The target is an anti-sigma factor antagonist from Bacteroidota: MINVEKIDDVLIVSIGAHHNKLHSAISQQFKQEVSMLFDQKDLKMVLSLAGIEYIDSSGFGSLLSILRVAKNNSSQLKLCCISKEVMELVKLLQLHSVFDIRSDVDECLKGFK

The starting design is a 72-residue minibinder: DRESERLIRRLRELAARALRDDMLEFMDDEEDREFLREYVRRFEATADEGIAEFAAEFDNDELRRIIALIEQ

This is the structural model for those sequences.
């Protein structure tokens, strides 16, 4: 349900094209699949939300859980490709100060260098 | 105005419910729940100002759209 690509030492994670919502039906599986990628310390991860048009409370909870796992694993997590409507929800919940959010994958990659 | 104030109040209610009830119910791991509680504490300390600042970016039609998006 997720796609994983590696560019240099950075994992680029995205959600499969058939999903346009991060919501209760898939949030647990999404959380588990991404969290399992933190199988060593000092990882760098970009999570692209391209194609995601809506995130509900369970989806945001999964993102917070992933952030906790990244921090516990001494790893870095950046988000990108957040749609206008999803960004409105991110800001409403004050999560824009919690996550490191960039416009796209290239901007995330620059932020690790 | 009175309509803007009503819409902002509704946004505060929806945000609080999402964080306190919905996200916590999703968490099945005590470490996740503790992490969320720390985040909720920070949110509550700044939410009134933060949501007002958020709402200032939008007119009433846009605020109604955002509320409808959350309530879908």
């Amino acid at each position: 349900m997720i796609n994983v690509e590696k560019i240099d030492d950075v994992l680029i994670v995205s959600i499969g094209a058939h999903h346009n919502k991060l919501h209760s039906a898939i949030s647990q599986q999404f959380k588990q699949e991404v969290s399992m990628l933190f199988d060593q310390k000092d990882l760098k991860m970009v999570l692209s939300l391209a194609g995601i048009e809506y995130i509900d409370s369970s989806g945001f909870g999964s993102l917070l859980s992933i952030l906790r796992v990244a921090k516990n694993n001494s790893s870095q997590l950046k988000l990108c490709c957040i749609s206008k409507e999803v960004m409105e929800l991110v800001k409403l919940l004050q999560l824009h100060s919690v996550f490191d959010i960039r416009s796209d994958v290239d901007e995330c990659l620059k932020g690790f260098k | 105005d009175r309509e803007s104030e009503r819409l902002i109040r509704r946004l505060r209610e929806l945000a609080a419910r999402a964080l306190r009830d919905d996200m916590l119910e999703f968490m099945d791991d005590e470490e996740d729940r503790e992490f969320l509680r720390e985040y909720v504490r920070r949110f509550e300390a700044t939410a009134d100002e933060g949501i007002a600042e958020f709402a200032a970016e939008f007119d009433n039609d846009e605020l109604r759209r955002i509320i409808a998006l959350i309530e879908q």

The binder lays three helices across a mostly helical site. On the target, Leu64, Leu67, Leu89, Leu92, Leu93, Leu95 and Val98 offer hydrophobic surface, while Lys31, Arg68, Glu85, Glu88 and Lys91 supply charge. The binder's first helix runs from target Leu92 to the small residues Ser57, Ser58 and Gly61. Its second crosses the hydrophobic patch, and its third meets target Tyr54, Glu88 and Leu89.

All structures and binding changes here are computed predictions, with no measurement to confirm them. Each trial mutates the binder and is compared with the reference, meaning the best design so far.

Trial 1 makes F35L and I51M, and predicted binding is reduced. The binder's Phe35, in the second helix, rests against target Leu64, Leu67 and Arg68, whereas leucine reaches only Arg68. Met51 keeps the contact that Ile51 has with target Leu92. Thinner hydrophobic coverage may be the cost, although binder Asp32 also loses its salt bridge to target Lys31. The starting design remains the reference.

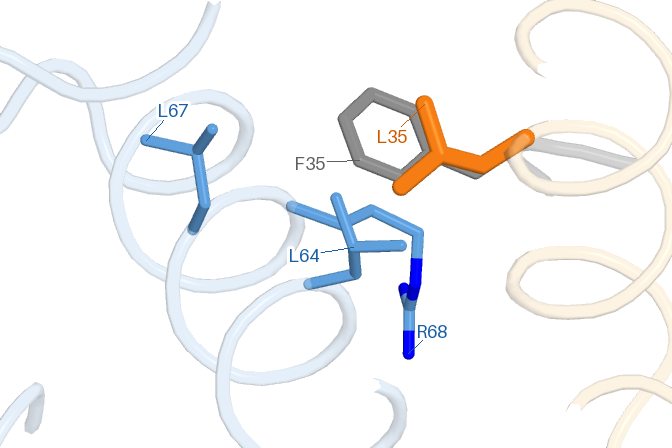
F35L, with the old side chain in gray, the new one in orange, and target Leu64, Leu67 and Arg68 in blue. Only one of the repeated predictions is pictured each time, with dashes for its possible hydrogen bonds; a bond that most other predictions lack is treated as absent in the text.

Trial 2 pairs F35Y with F58W and is predicted to diminish binding sharply. Tyr35 keeps target Leu64 and Arg68 but lets go of Leu67. In the loop after the binder's second helix, Trp58 lies against target Glu88, as phenylalanine does. An added hydroxyl or a bulkier loop residue could disturb the fit, but the modest contact changes hardly explain so large a drop.

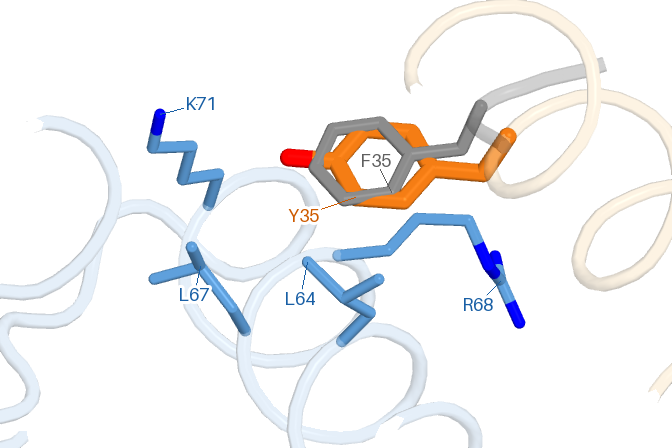
F35Y beside target Leu64, Leu67, Arg68 and Lys71.

With F54Y and E57W in trial 3, predicted binding is greatly reduced. Near the end of the binder's second helix, Phe54 nestles against target Glu88, Lys91 and Leu92, while Glu57 only grazes Lys91. The variant cannot be placed reliably on the target, so its contacts are unknown. Extra bulk and the loss of an acid near a lysine are both possible causes.

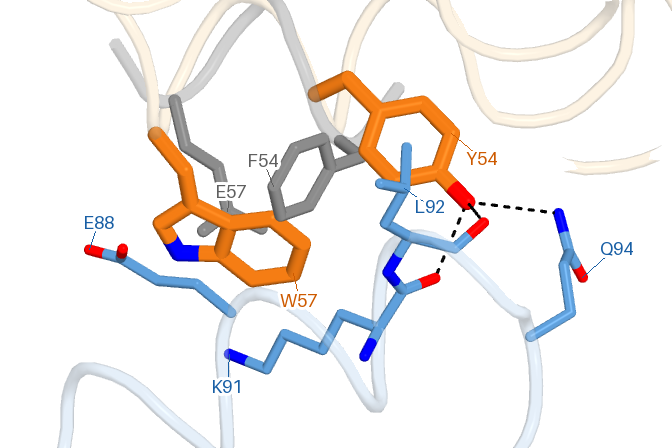
F54Y and E57W with target Glu88, Lys91, Leu92 and Gln94.

Trial 4 introduces F26Q and F35T, a pair predicted to be very harmful. Phe26, at the end of the binder's first helix, spreads over target Ser27, Gln28, Ser58, Gly61 and Ser62. Glutamine keeps only Ser58, to which it hydrogen bonds. Meanwhile, the short Thr35 scarcely reaches target Arg68 and leaves Leu64 and Leu67 behind. The new hydrogen bond apparently cannot make up for the lost packing.

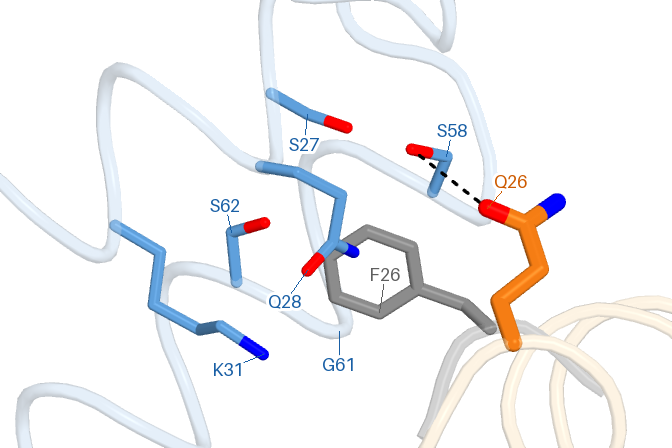
F26Q among target Ser27, Gln28, Ser58, Gly61 and Ser62.

In trial 5, F26L and E57P are predicted to diminish binding substantially. Binder Leu26 touches only target Ser58, and Pro57 has no lasting contact. Proline lacks the backbone NH that a helix normally uses for hydrogen bonding, so it may distort the end of the second helix. Its effect cannot be separated from that of the leucine.

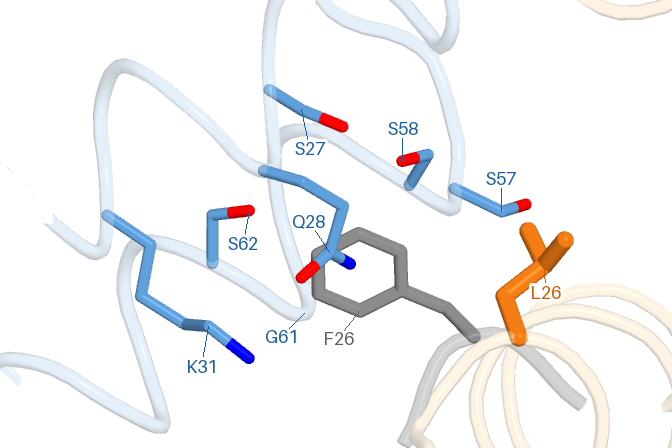
F26L near target Gln28, Ser57, Ser58 and Gly61.

Trial 6 combines D32M and F35N, and predicted binding falls steeply. In the reference, binder Asp32 forms salt bridges with target Lys31 and Arg68 and a hydrogen bond with Ser65. No dependable model of the variant complex emerges, but the chemistry suggests a double mismatch: methionine removes an acid facing positive charges, and asparagine puts a polar group beside the target's leucines.

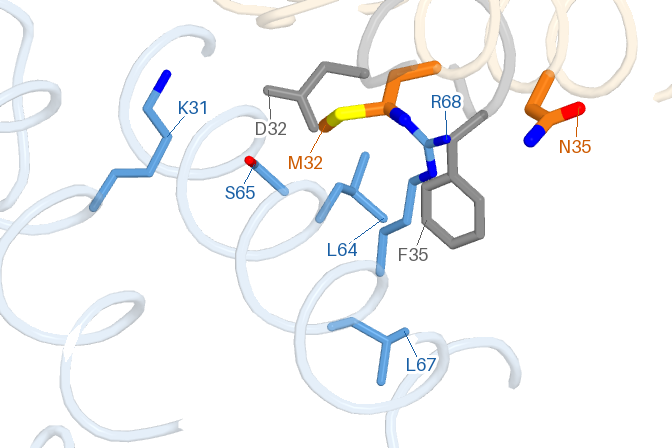
D32M and F35N with target Lys31, Leu64, Ser65, Leu67 and Arg68.

Trial 7 makes A18V and F26S, which are predicted to boost binding strongly. In the binder's first helix, Ala18 only brushes target Ser57 and Leu93, while the larger valine settles against Leu93. Ser26 keeps just target Ser58 from the broad patch under the phenylalanine, and binder Asp22 and Met23 lose their contacts with target Ser57 and Gly61, respectively.

Valine may fill a hydrophobic gap, and serine may suit a serine-rich surface better than a large ring does. Still, the contacts alone do not explain so large a gain, and neither mutation is tested separately. Both are carried into the new reference.

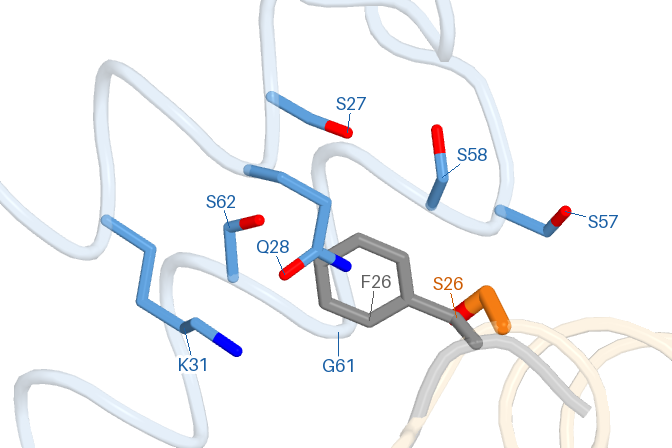
F26S beside target Gln28, Ser57, Ser58 and Gly61.

The mutations of trial 8, R65Q and I66L, are predicted to be very harmful. Both sit in the binder's third helix. Gln65 gives up arginine's salt bridge to target Glu88, and Leu66 trades isoleucine's packing against Glu88 for a faint touch on Leu89. Binder Leu69 also parts from target Tyr54, Glu85 and Leu89, which suggests that this stretch of helix loosens.

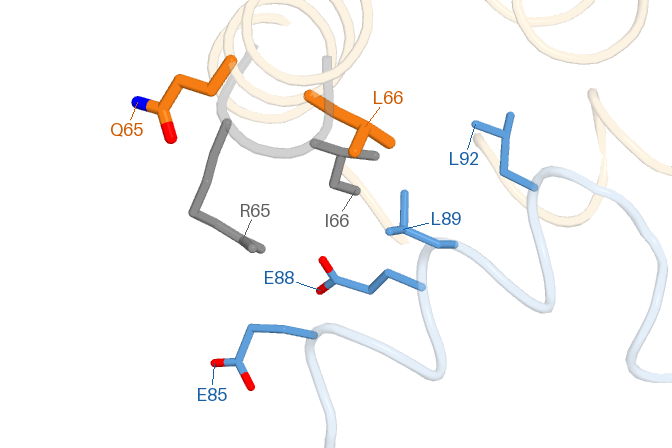
R65Q and I66L facing target Glu85, Glu88, Leu89 and Leu92.

Trial 9 brings F35W and R65E, and predicted binding is much reduced. The binder's Trp35 reaches target Val98 and retains Leu64 and Arg68, but it loses Leu67 and Lys71, which Phe35 touches in the current reference. Glu65 forfeits the salt bridge to target Glu88. Placing an acid near the target's glutamates probably adds repulsion as well.

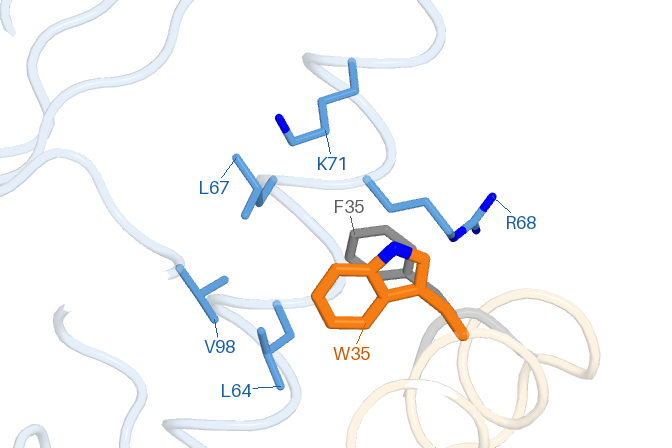
F35W among target Leu64, Leu67, Arg68, Lys71 and Val98.

With E30P and Y39H in trial 10, predicted binding is improved. In the binder's second helix, Tyr39 hydrogen bonds to the target backbone at Leu93 and Gln94. The smaller histidine keeps the Leu93 bond and still lies against target Gln94, Leu95 and Val98.

Binder position 30 has no stable target contact before or after. It sits at the start of the helix, where proline is often well tolerated and may stiffen the backbone. The contacts themselves offer no clear reason for the gain, and binder Asp28 even loses its salt bridge to target Lys31. Both mutations join the reference.

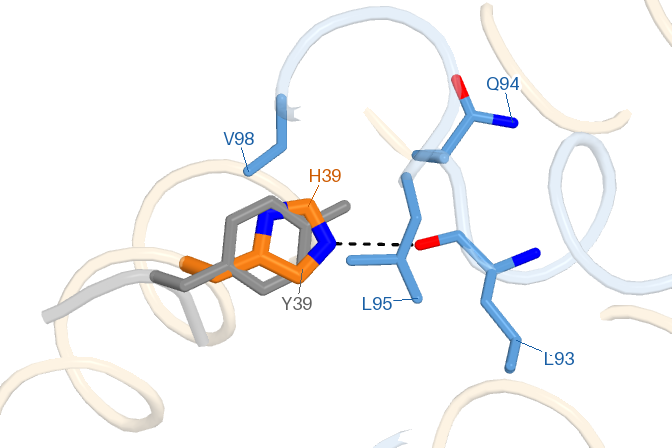
Y39H next to target Leu93, Gln94, Leu95 and Val98.

Trial 11 tests S26H and I66V, which are predicted to diminish binding. Binder Ser26 touches target Ser58 and makes a backbone hydrogen bond with Gln28, and histidine maintains neither. Val66, a carbon shorter than isoleucine, only skims target Glu88 and Leu92. Salt bridges from binder Glu57 to target Lys91 and from binder Arg65 to target Glu85 also disappear, so the cost may be spread across the interface.

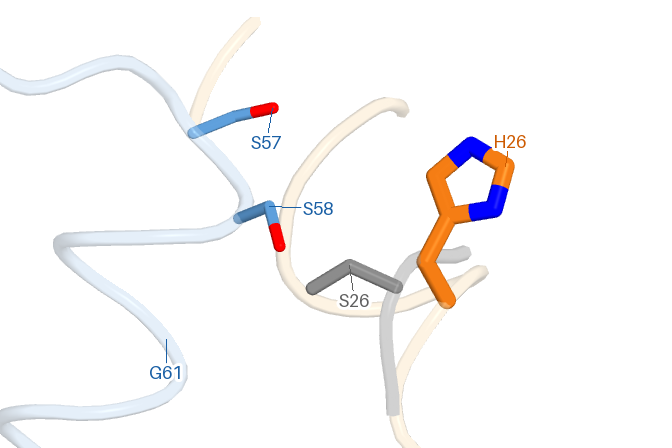
S26H near target Ser57, Ser58 and Gly61.

Trial 12 couples S26H with L69R and is predicted to be harmful. Binder His26 again finds no steady partner. In the third helix, Leu69 fits against target Tyr54, Glu85 and Leu89, with a backbone hydrogen bond to Tyr54. Arginine keeps Glu85 and gains a salt bridge to Glu88, but abandons Tyr54 and Leu89. That charge pair may be a poor exchange for nonpolar packing.

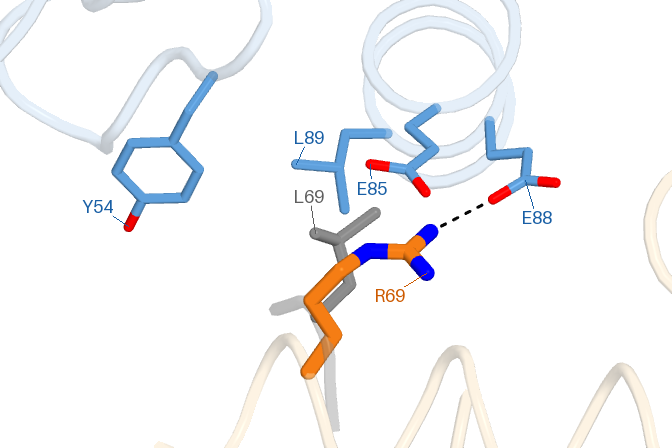
L69R with target Tyr54, Glu85, Glu88 and Leu89.

In trial 13, E31G and F58L leave predicted binding reduced. Binder Glu31 lies along target Arg68 and forms a salt bridge with it, while glycine has almost no contact and tends to destabilize helices. In the binder's loop, Leu58 fails to hold phenylalanine's contact with target Glu88. Either loss could contribute.

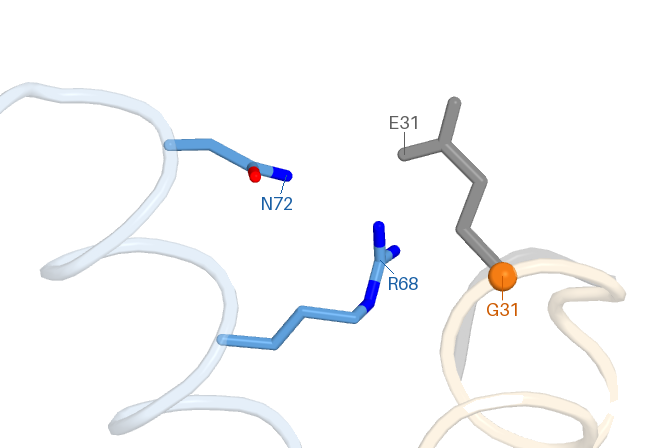
E31G beside target Arg68 and Asn72.

Trial 14 makes F35Y and F58S, and predicted binding drops sharply. Here Tyr35 retains target Leu64, Leu67 and Arg68 and hydrogen bonds to Lys71. Ser58, however, loses target Glu88, and nearby binder Phe54 comes away from target Leu92. Weaker packing around the loop is a plausible cause, though the tyrosine may carry its own cost.

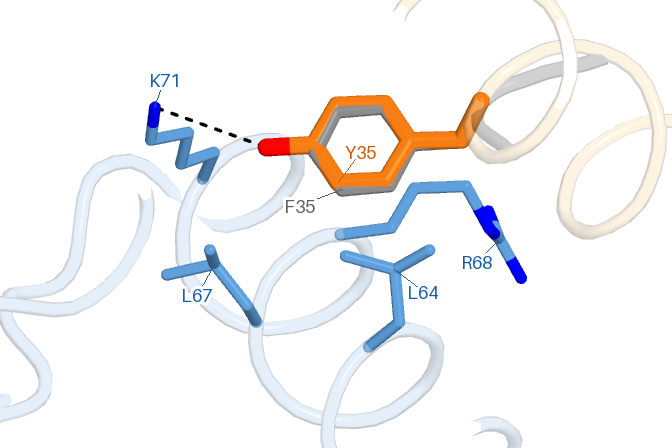
F35Y with target Leu64, Leu67, Arg68 and Lys71.

A15I and F35K, in trial 15, are predicted to diminish binding greatly. In the binder's first helix, Ile15 adds target Leu93 to the Leu92 contact that alanine already makes. Lys35 holds none of phenylalanine's contacts. A positive side chain seems ill suited to the target's Leu64 and Leu67, especially with the like charges of Arg68 and Lys71 alongside.

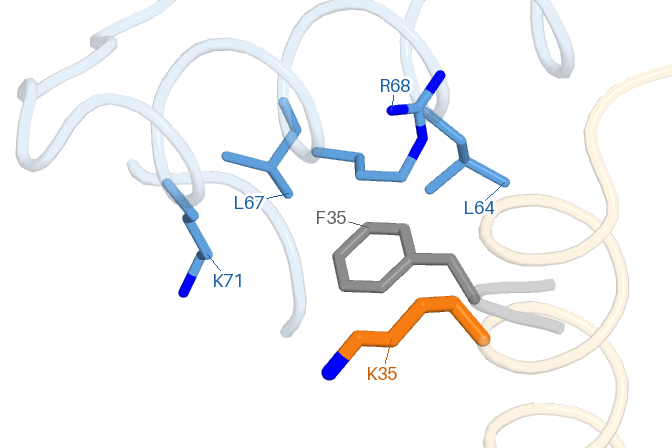
F35K facing target Leu64, Leu67, Arg68 and Lys71.

Trial 16 introduces S26L and I70R and is predicted to be very harmful. Binder Leu26 touches target Ser57 and Ser58 but lacks the backbone hydrogen bond to Gln28. Arg70 preserves isoleucine's contact with target Leu89 and hydrogen bonds to Tyr54. In return, binder Leu69 loses its backbone bond to that tyrosine, and binder Arg65 its salt bridge to target Glu85. Accommodating the long, charged side chain may unsettle its neighbors.

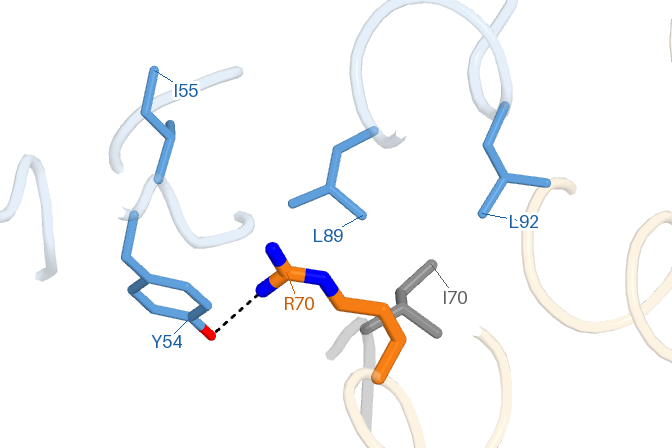
I70R among target Tyr54, Ile55, Leu89 and Leu92.

With M23Q and L69I in trial 17, predicted binding is greatly reduced. Met23, in the binder's first helix, rests on target Ser57 and Phe60, whereas the more polar glutamine meets Ser58 instead. Ile69 keeps none of leucine's contacts with target Tyr54, Glu85 and Leu89. Since the two residues differ only in branching, shape seems to matter at position 69, though its share of the drop is unknown.

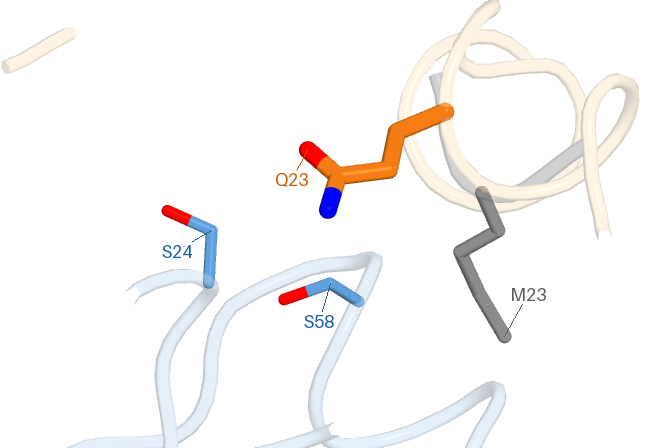
M23Q near target Ser24 and Ser58, with the old binder overlaid on the new pose.

Trial 18 pairs E31K with D32H and is predicted to diminish binding severely. In the reference, binder Glu31 and Asp32 both form salt bridges with target Arg68, and Asp32 hydrogen bonds to target Ser65. The variant's placement is too uncertain to read new contacts from. Removing both acids and setting a lysine by the arginine probably spoils the charge match.

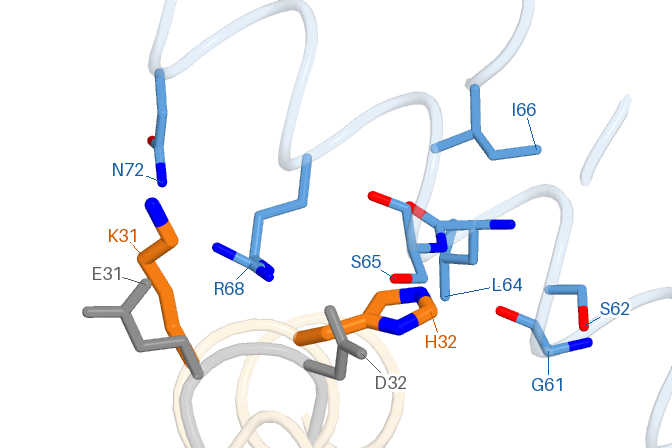
D32H and E31K near target Ser65, Arg68 and Asn72, with the variant overlaid on the earlier design's pose.

In trial 19, F43L and R65Y are predicted to be very harmful. Leu43, in the binder's second helix, still touches target Gln94. Tyr65 lies against target Glu85 and hydrogen bonds to it, but cannot reproduce arginine's salt bridges to Glu85 and Glu88. The missing charge is a likely contributor, and the reference stays as it is.

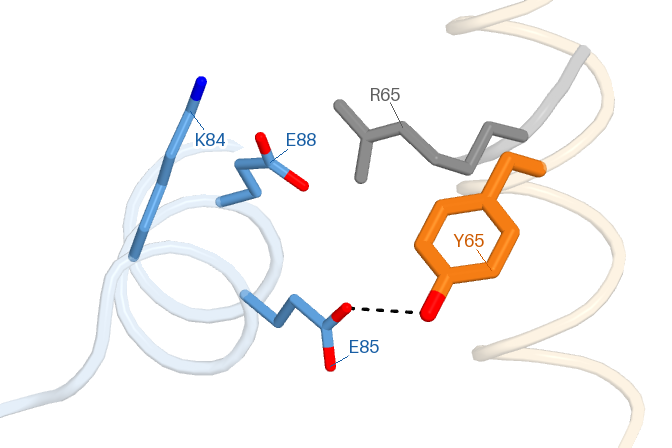
R65Y beside target Lys84, Glu85 and Glu88.

The best design overall comes from trial 10 and carries A18V, F26S, E30P and Y39H. Its interface is modelled with confidence, and its predicted binding is greatly improved over the start.

Its sequence is: DRESERLIRRLRELAARVLRDDMLESMDDPEDREFLREHVRRFEATADEGIAEFAAEFDNDELRRIIALIEQ

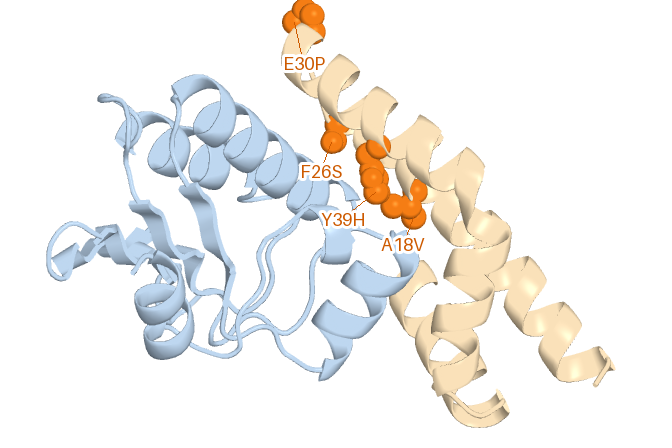
The final complex, with the target in pale blue, the binder in pale orange, and side chains that differ from the start as orange spheres.

What does this target want from a binder? Because the mutations come in pairs, preferences at single positions are inferences, but the predictions favor a closely fitted hydrophobic center. On the binder, that means Val18 against target Leu93, Phe35 over target Leu64 and Leu67, and Phe54 on target Leu92, with His39 supplying a ring that hydrogen bonds to the target backbone. Every pair that replaces Phe35 lowers predicted binding, even when the replacement is aromatic. Farther out, the favored design keeps Met23 on target Phe60, Phe58 and Ile66 on target Glu88, and Leu69 and Ile70 on target Leu89.

Around that center, the predictions favor complementary charge: acids at binder positions 31 and 32 for target Arg68, and arginine at binder position 65 for target Glu85 and Glu88. They also favor a small serine at binder position 26, alongside Val18, and accept proline at the start of the second helix. They argue against removing or reversing those charges, putting proline near that helix's far end, or giving up fitted nonpolar packing for a new hydrogen bond or salt bridge.